How does a binder hold a surface that is both acidic and greasy? The site in question lay on a type II toxin-antitoxin system RelE/ParE family toxin from Thomasclavelia ramosa, where helices mixed carboxylates with hydrophobic side chains and a neighboring strand offered backbone groups for hydrogen bonding. The binder was a nanobody. All structures and binding effects here were computed, not measured.

The target sequence, possibly a single domain, was: MYMEESKYKVVITDQANEDIENILDYIDRNFYNPDINEKLVSMLETQVKTLSLFPEINRVRLVRKERDIRVAMLMNYLICYYIDYEKNTVNIIRVFHELEDYEYKLVVH

The starting nanobody was: QVQLQESGGGLVQAGGSLRLSCTASGRRISLYRVGWFRQAPGKEREFVATVNGSGDSTDYADSVKGRFTISRDNAKNTVYLQMNSLKPEDTAVYYCAAGGVLGTTEPSDFDYWGQGTQVTVSS

Predicted complex (target, then binder):
Amino acid sequence: MYMEESKYKVVITDQANEDIENILDYIDRNFYNPDINEKLVSMLETQVKTLSLFPEINRVRLVRKERDIRVAMLMNYLICYYIDYEKNTVNIIRVFHELEDYEYKLVVH
Amino acid sequence: QVQLQESGGGLVQAGGSLRLSCTASGRRISLYRVGWFRQAPGKEREFVATVNGSGDSTDYADSVKGRFTISRDNAKNTVYLQMNSLKPEDTAVYYCAAGGVLGTTEPSDFDYWGQGTQVTVSS
Repeated sequence: MYMEESKYKVVITDQANEDIENILDYIDRNFYNPDINEKLVSMLETQVKTLSLFPEINRVRLVRKERDIRVAMLMNYLICYYIDYEKNTVNIIRVFHELEDYEYKLVVH
Repeated sequence: QVQLQESGGGLVQAGGSLRLSCTASGRRISLYRVGWFRQAPGKEREFVATVNGSGDSTDYADSVKGRFTISRDNAKNTVYLQMNSLKPEDTAVYYCAAGGVLGTTEPSDFDYWGQGTQVTVSS
């Protein structure tokens, strides 16, 4: 008999969804290649799957409001998230460009 | 928030075909996993088909495999359900639903729902 791995529900907040929409809009305006947007969505799906199975795969980078903030890579972008061990959720709260000062811009409510 | 509107329902004879459309507004439909569900009178809402945001993964209920095809058109912000070889037991209200990037085929994993479109298959 084998044991299944723990699986976390991945929640993308309204702000993170807005960040992703803005990124896709930027790509549409600045590049004439719809394949880039499709690739970004596919890689996001892959990252969400990885985080649902291995939420601790990325180390803690900073702490905000008693939440341990971890960062996953998505092409040139950073997915900022924390783990809620009581609810078994991974909460993606922001997505920033890798060159942004996410430590300055990140606010957890 | 995303809003979903189904269209393309109607009356069709057994053996016929119909294509349902689910058009999204408010957000890009590609950011959501989209599913089709159906509900006949007196029955629970049941899973029919689903497609992920990127379009490279689909799943179908056993009762519709080989007859129904789910597809996407990003330019129109629309997901389709092509229904071929229709049977009277396919008669139901068909609902489009959108949920997070990953999830099961359970209705509880879908956060946004259309109002439904009636499909009636006559003998």

Numbering runs sequentially along each chain, with no antibody scheme. At the start, the binder's CDR1 loop lay along the target helix bearing I20, E21 and L24, CDR2 gathered around target E45, and CDR3 reached target E45, V48 and K49. Each design was built from the best design so far and compared with it.

The first change, L31G in CDR1, was predicted to bind far more weakly. The leucine had rested against target I20, E21 and L24, and with glycine there the binder could not be placed reliably. Removing the side chain probably took away a hydrophobic anchor.

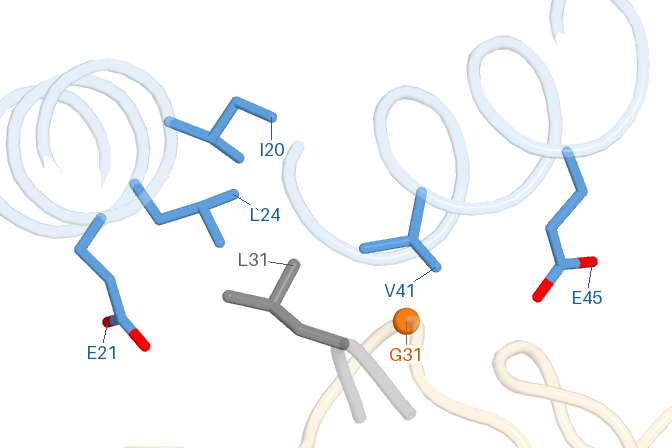
L31G laid onto the earlier pose near target I20, E21 and L24, with the old side chain gray, the new residue orange and target residues blue. Here and below, any dashes link polar atoms that lie close in one sampled model; the text counts only contacts that most of the models share.

R33Q in CDR1 and N52F in CDR2 together came out far ahead in the prediction. Position 33 had no consistent target contact in either form. F52 gave up the asparagine's hydrogen bond to target E45 but still lay against that residue. The pose shifted: binder S57 now hydrogen bonded to E45, V101 met target V11, and G100 paired backbone to backbone with target I12. That new hold on the strand may explain the gain, though neither change could be credited alone. Both were carried forward.

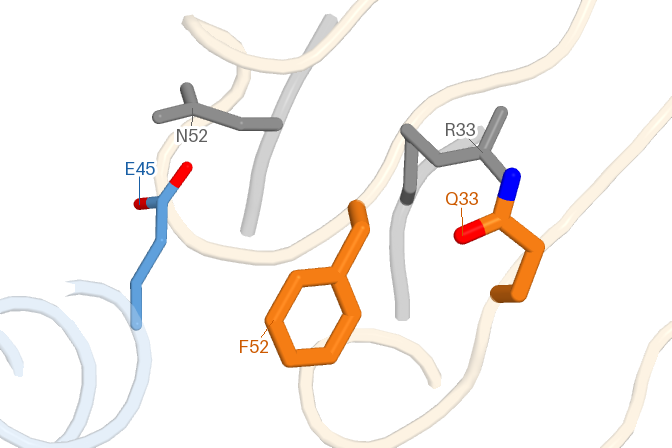
N52F and R33Q, shown with target E45.

G100L, in CDR3, was superior by the score. Leucine preserved the backbone hydrogen bond to target I12 and added side-chain contact with I12 and N17, apparently covering surface that glycine had left bare. This became the best design so far.

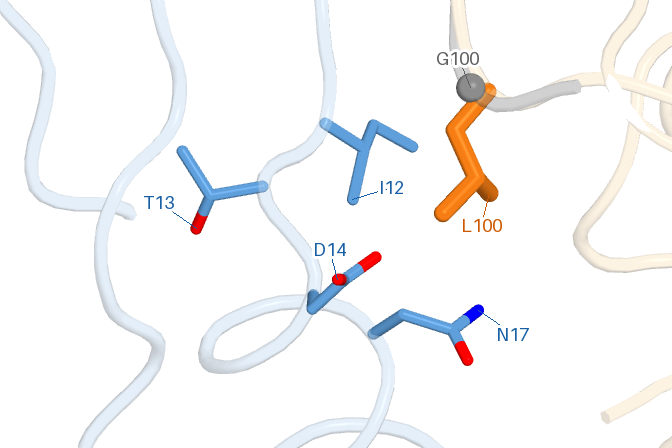
G100L beside target I12, T13, D14 and N17.

Pairing G55A in CDR2 with T104I in CDR3 gave a design far inferior by the score. G55 had only grazed target E45, and alanine made no lasting contact, while I104 lay against target K9 as threonine had. Elsewhere, binder R28 lost its hydrogen bond to the E21 backbone, S57 its backbone bond to E45, and L102 its contact with V10. The loop may have needed glycine's flexibility, but the two changes were not separated. Both were dropped.

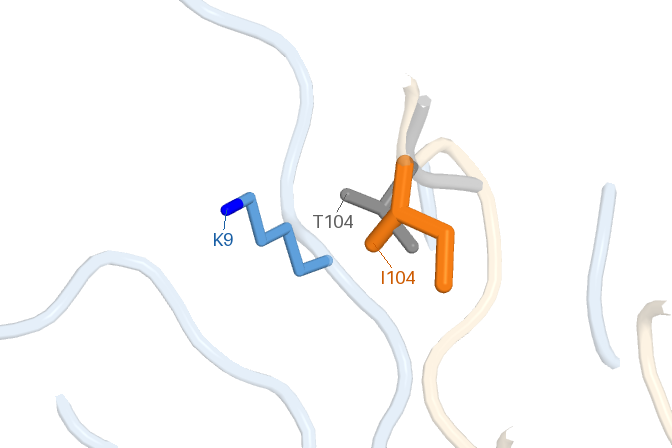
T104I next to target K9.

With V101T in CDR3, the prediction was essentially unchanged. Threonine has nearly the shape of valine and touched the same target residues, K9 and V11, so a hydroxyl seemed tolerable here without adding anything. Valine stayed.

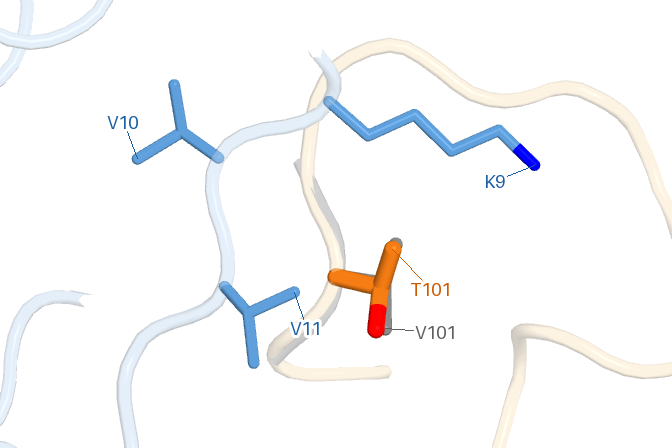
V101T with target K9, V10 and V11.

A design combining L31V with D109Q in CDR3 fell far behind in the prediction. It adopted a different pose, with V31 against target N37 and V41, away from the leucine's I20, E21 and L24. D109 had formed a salt bridge with target K9, whereas neutral glutamine touched V11 and hydrogen bonded to the I12 backbone. Either the shorter side chain or the missing charge could have unsettled the binder, and neither was kept.

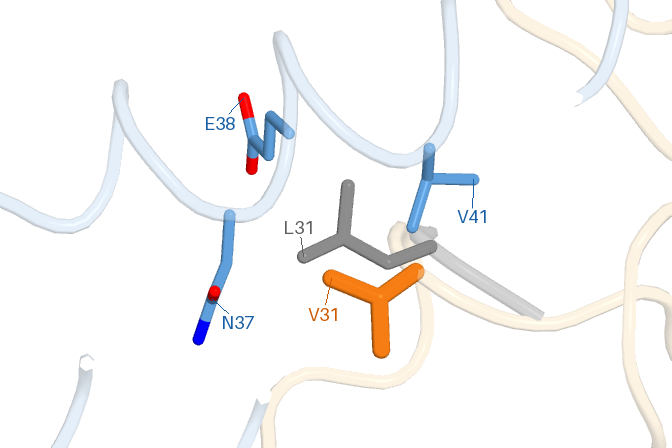
L31V near target N37, E38 and V41, with the old binder laid onto the new pose.

L100V was predicted to bind more weakly. The backbone bond to target I12 survived, but the side-chain contacts with I12 and N17 did not, presumably because valine was too short to reach.

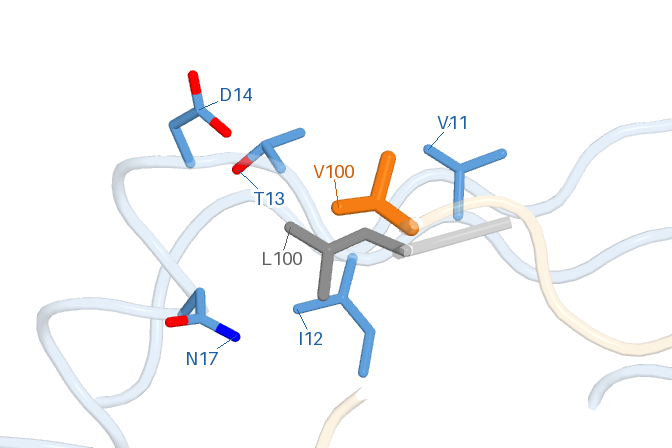
L100V alongside target V11, I12, D14 and N17.

Its larger relative, L100I, also came out behind in the prediction. Isoleucine kept the backbone bond but leaned on target V11 instead of I12 and N17. Since it matches leucine in size, shape seemed to matter: valine and isoleucine both branch at the first side-chain carbon, while leucine carries its bulk farther out. L100 remained.

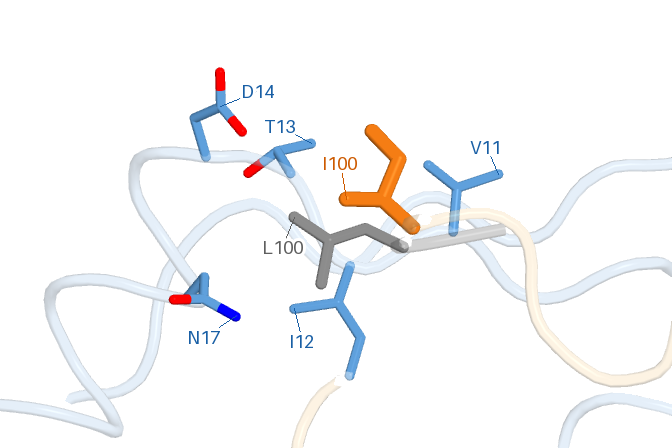
L100I alongside target V11, I12, D14 and N17.

Two CDR3 changes, L102Q and T104S, were jointly inferior by the score. L102 had paired its backbone with target V10 and nestled among V10, I12 and V48. Glutamine retained all of this except the I12 contact, and serine only brushed target K9. Binder L100 also slipped from I12 toward D14, although F52 picked up I12. A polar amide in a hydrophobic cluster was a plausible cost, but the smaller serine could have contributed. The pair was set aside.

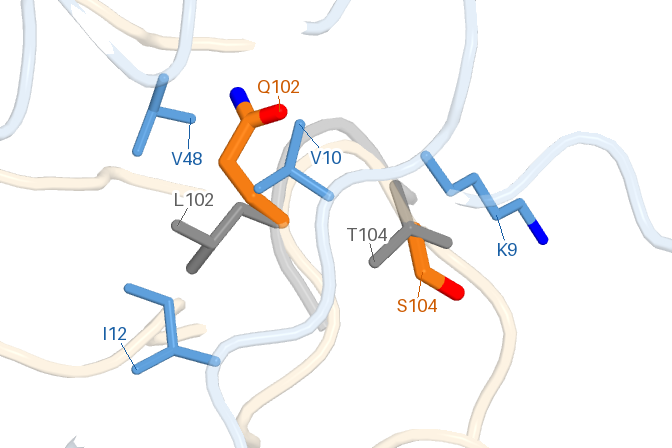
L102Q and T104S with target K9, V10, I12 and V48.

The double change R27Y and R28Y in CDR1 was predicted to bind much more weakly. R27 had touched target E21, and R28 had formed salt bridges with E21, D25 and D28. The tyrosines still found partners, Y27 hydrogen bonding to D28 and Y28 to the backbone of L24 and D25, but neutral rings could not balance those acids. Lost charge was a likely cause, and both arginines stayed.

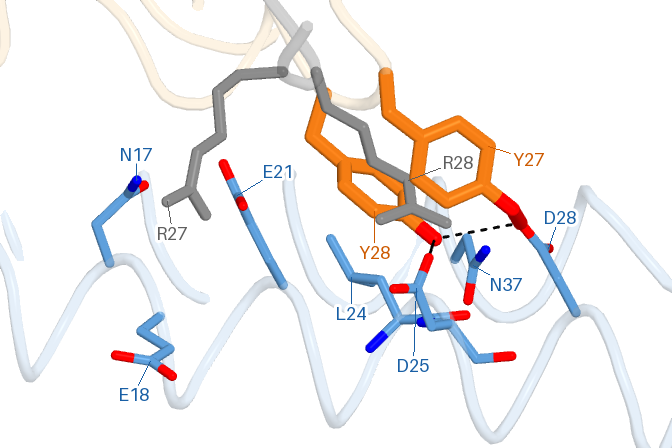
R27Y and R28Y facing target E21, L24, D25 and D28.

S30D, also in CDR1, finished behind in the prediction. Serine had skimmed target V41, while aspartate sat against L24. Binder R28 lost its salt bridge to target E21 as R27 gained one, and L31 moved from E21 toward L44. A carboxylate beside a hydrophobic residue on an acidic helix probably disturbed the loop, and it was not retained.

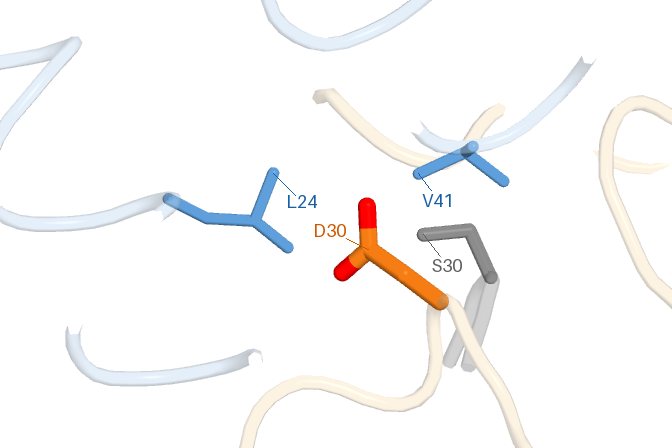
S30D near target L24 and V41.

L31F proved inferior by the score. The ring kept target I20 but left E21 and L24 for I12, L44 and V48. Binder Y32 gained a hydrogen bond to target N17, while R27 and R28 loosened their contact with E21. Phenylalanine found hydrophobic company, but its bulk may have fitted the space between the helices less well. Leucine stayed.

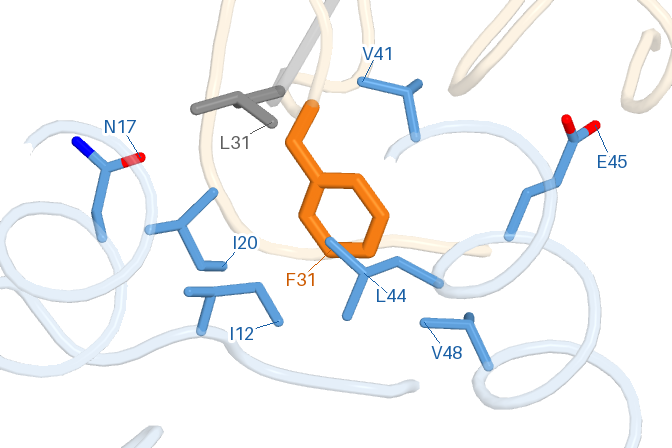
L31F among target I12, I20, L44 and V48.

When L31V was combined with L100T, the design was predicted to bind far more weakly. V31 made only glancing contact with the leucine's partners, target I20, E21 and L24. T100 kept the backbone pairing with I12 and added a hydrogen bond to that backbone, but no longer reached N17. The extra bond apparently could not make up for shortening both hydrophobic side chains, and the design was discarded.

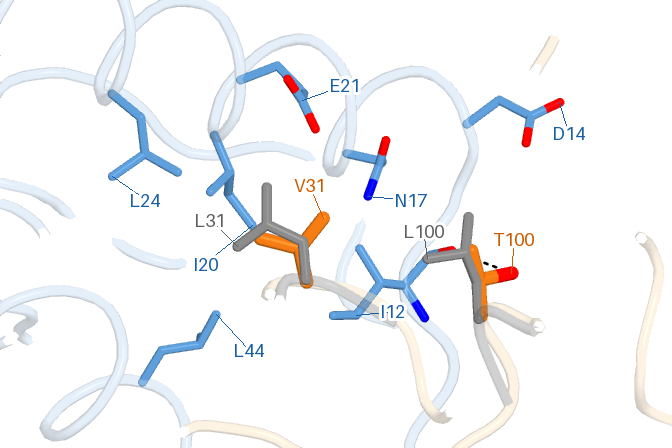
L31V and L100T with target I12, N17, I20, E21 and L24.

In CDR2, S54W with D56E came out behind in the prediction. S54 had hydrogen bonded to target E45 through both side chain and backbone. Tryptophan kept a backbone link and reached in among target I12, I20, L44, V48 and I92, while E56 made a backbone bond to E45, where D56 had placed a like charge nearby. However, binder F52 lost E45 and V48, and L102 lost V10. The large ring may have displaced existing contacts, though its effect was not isolated. Neither change was adopted.

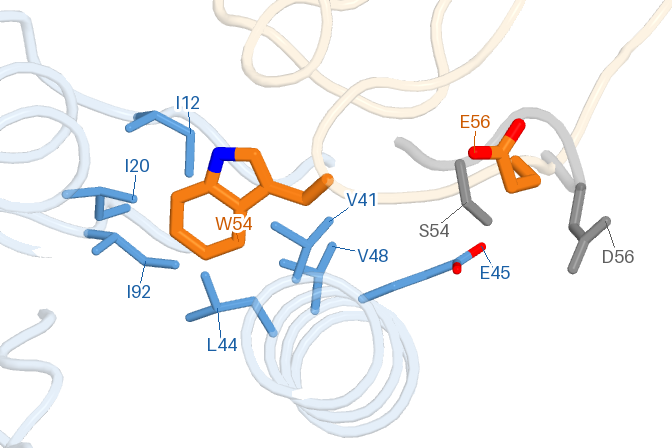
S54W and D56E near target I12, L44, E45 and V48, with the old binder laid onto the new pose.

R28D was far inferior by the score. Arginine had lain along target E21 and L24 and bridged to E21, D25 and D28. With aspartate, no dependable pose emerged, as might be expected when attraction to an acidic patch turns into repulsion. Together with the tyrosine design, this argued for the positive charge at 28, which was kept.

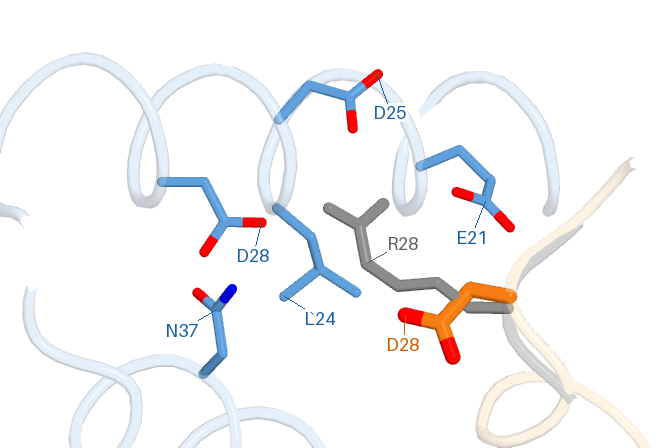
R28D laid onto the earlier pose, facing target E21, L24, D25 and D28.

L31I came out about level in the prediction. Isoleucine held on to target I20 and exchanged E21 and L24 for N17 and L44. Binder Y32 gained a hydrogen bond to N17, while R27 lost its contact and R28 its hydrogen bonds with E21. An aliphatic side chain of leucine's size thus seemed to matter more than its exact partners. With no gain, leucine was retained.

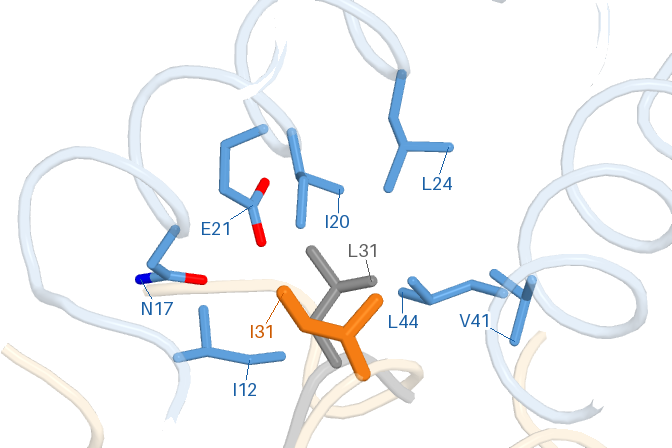
L31I among target N17, I20, E21, L24 and L44.

For L31Y, the predicted binding was much weaker. The pose shifted, and tyrosine abandoned target I20 and E21, lying against L24, D28, N37 and E38 and hydrogen bonding to D28 and N37. Binder R28 lost its hydrogen bonds to E21, although R27 gained salt bridges. A large ring with a polar tip probably could not occupy the leucine's place, and it was rejected.

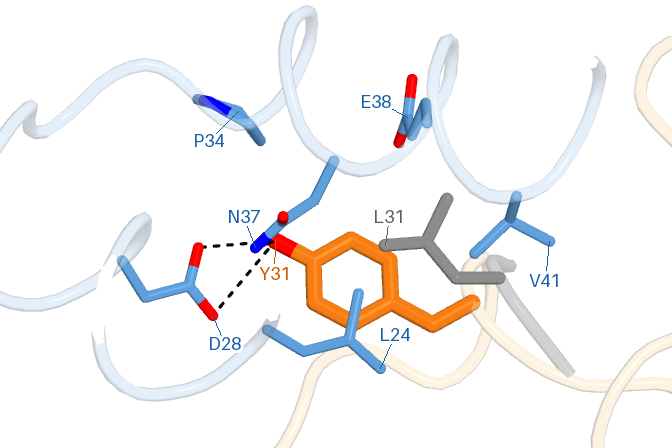
L31Y near target L24, D28, N37 and E38, with the old binder laid onto the new pose.

L31R together with L100K landed far behind in the prediction. R31 formed salt bridges with target E21 and D25 but lost I20. K100 touched N17 and E21, giving up the backbone pairing with I12, and the pose shifted. Even on this acidic surface, added positive charge seemed a poor trade for the two leucines, so both were kept.

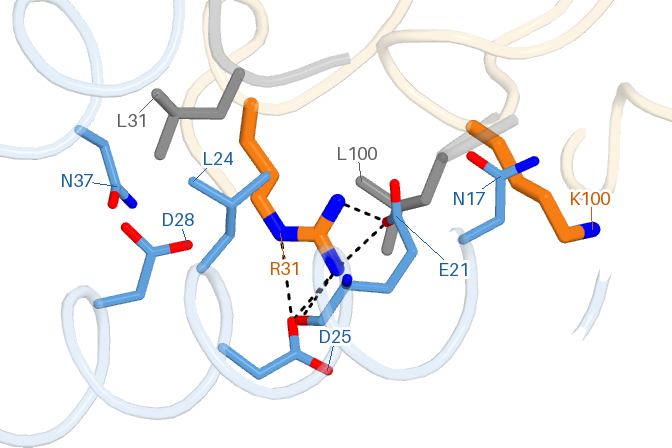
L31R and L100K near target N17, E21, L24 and D25, with the old binder laid onto the new pose.

R27H was predicted to bind more tightly. Arginine had rested against target E21 without a salt bridge, and histidine only lightly brushed N17 and E21. These contacts did not explain the gain, but the result suggested that position 27 did not need arginine. The change was carried forward.

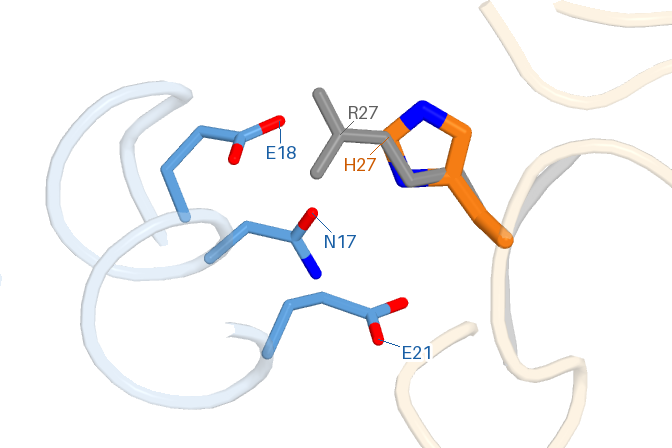
R27H near target N17, E18 and E21.

That made the best design overall the one carrying R27H, R33Q, N52F and G100L. It was far superior to the start by the score, and its interface was predicted with confidence.

Its sequence was: QVQLQESGGGLVQAGGSLRLSCTASGHRISLYQVGWFRQAPGKEREFVATVFGSGDSTDYADSVKGRFTISRDNAKNTVYLQMNSLKPEDTAVYYCAAGLVLGTTEPSDFDYWGQGTQVTVSS

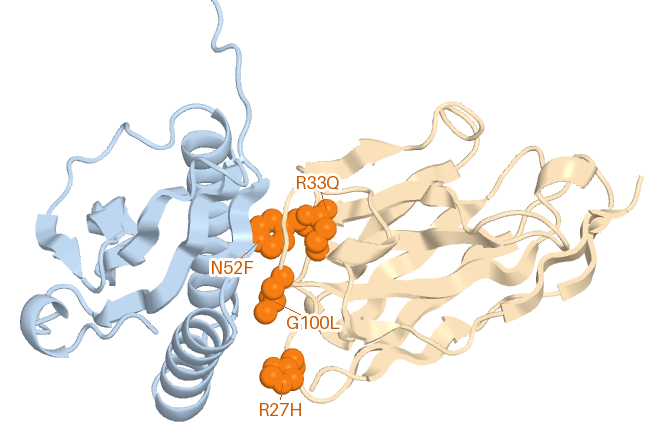
The final complex, with the target pale blue, the binder pale orange and side chains that differ from the start as orange spheres.

So what did this target want? On the acidic helix, the predictions favored arginine at binder position 28, facing target E21, D25 and D28, and a medium aliphatic side chain at 31, leucine or isoleucine, against I20. Along the strand, they favored CDR3 backbone pairing with target V10 and I12, with leucine at 100 covering I12 and N17. The best design also kept L102 among V10, I12 and V48, and D109 opposite K9. Its CDR2 set F52 against target L44, E45 and V48, with S54 and S57 hydrogen bonding to E45, though these supporting roles were never tested singly. Position 101 accepted valine or threonine, and 27 did better with histidine than with arginine.

The predictions disfavored aspartate at 28 or 30, glycine or aromatic rings at 31, and valine or isoleucine at 100. Above all, they favored matching each patch separately, with positive charge where the acids clustered and well-fitted hydrophobic side chains beside it.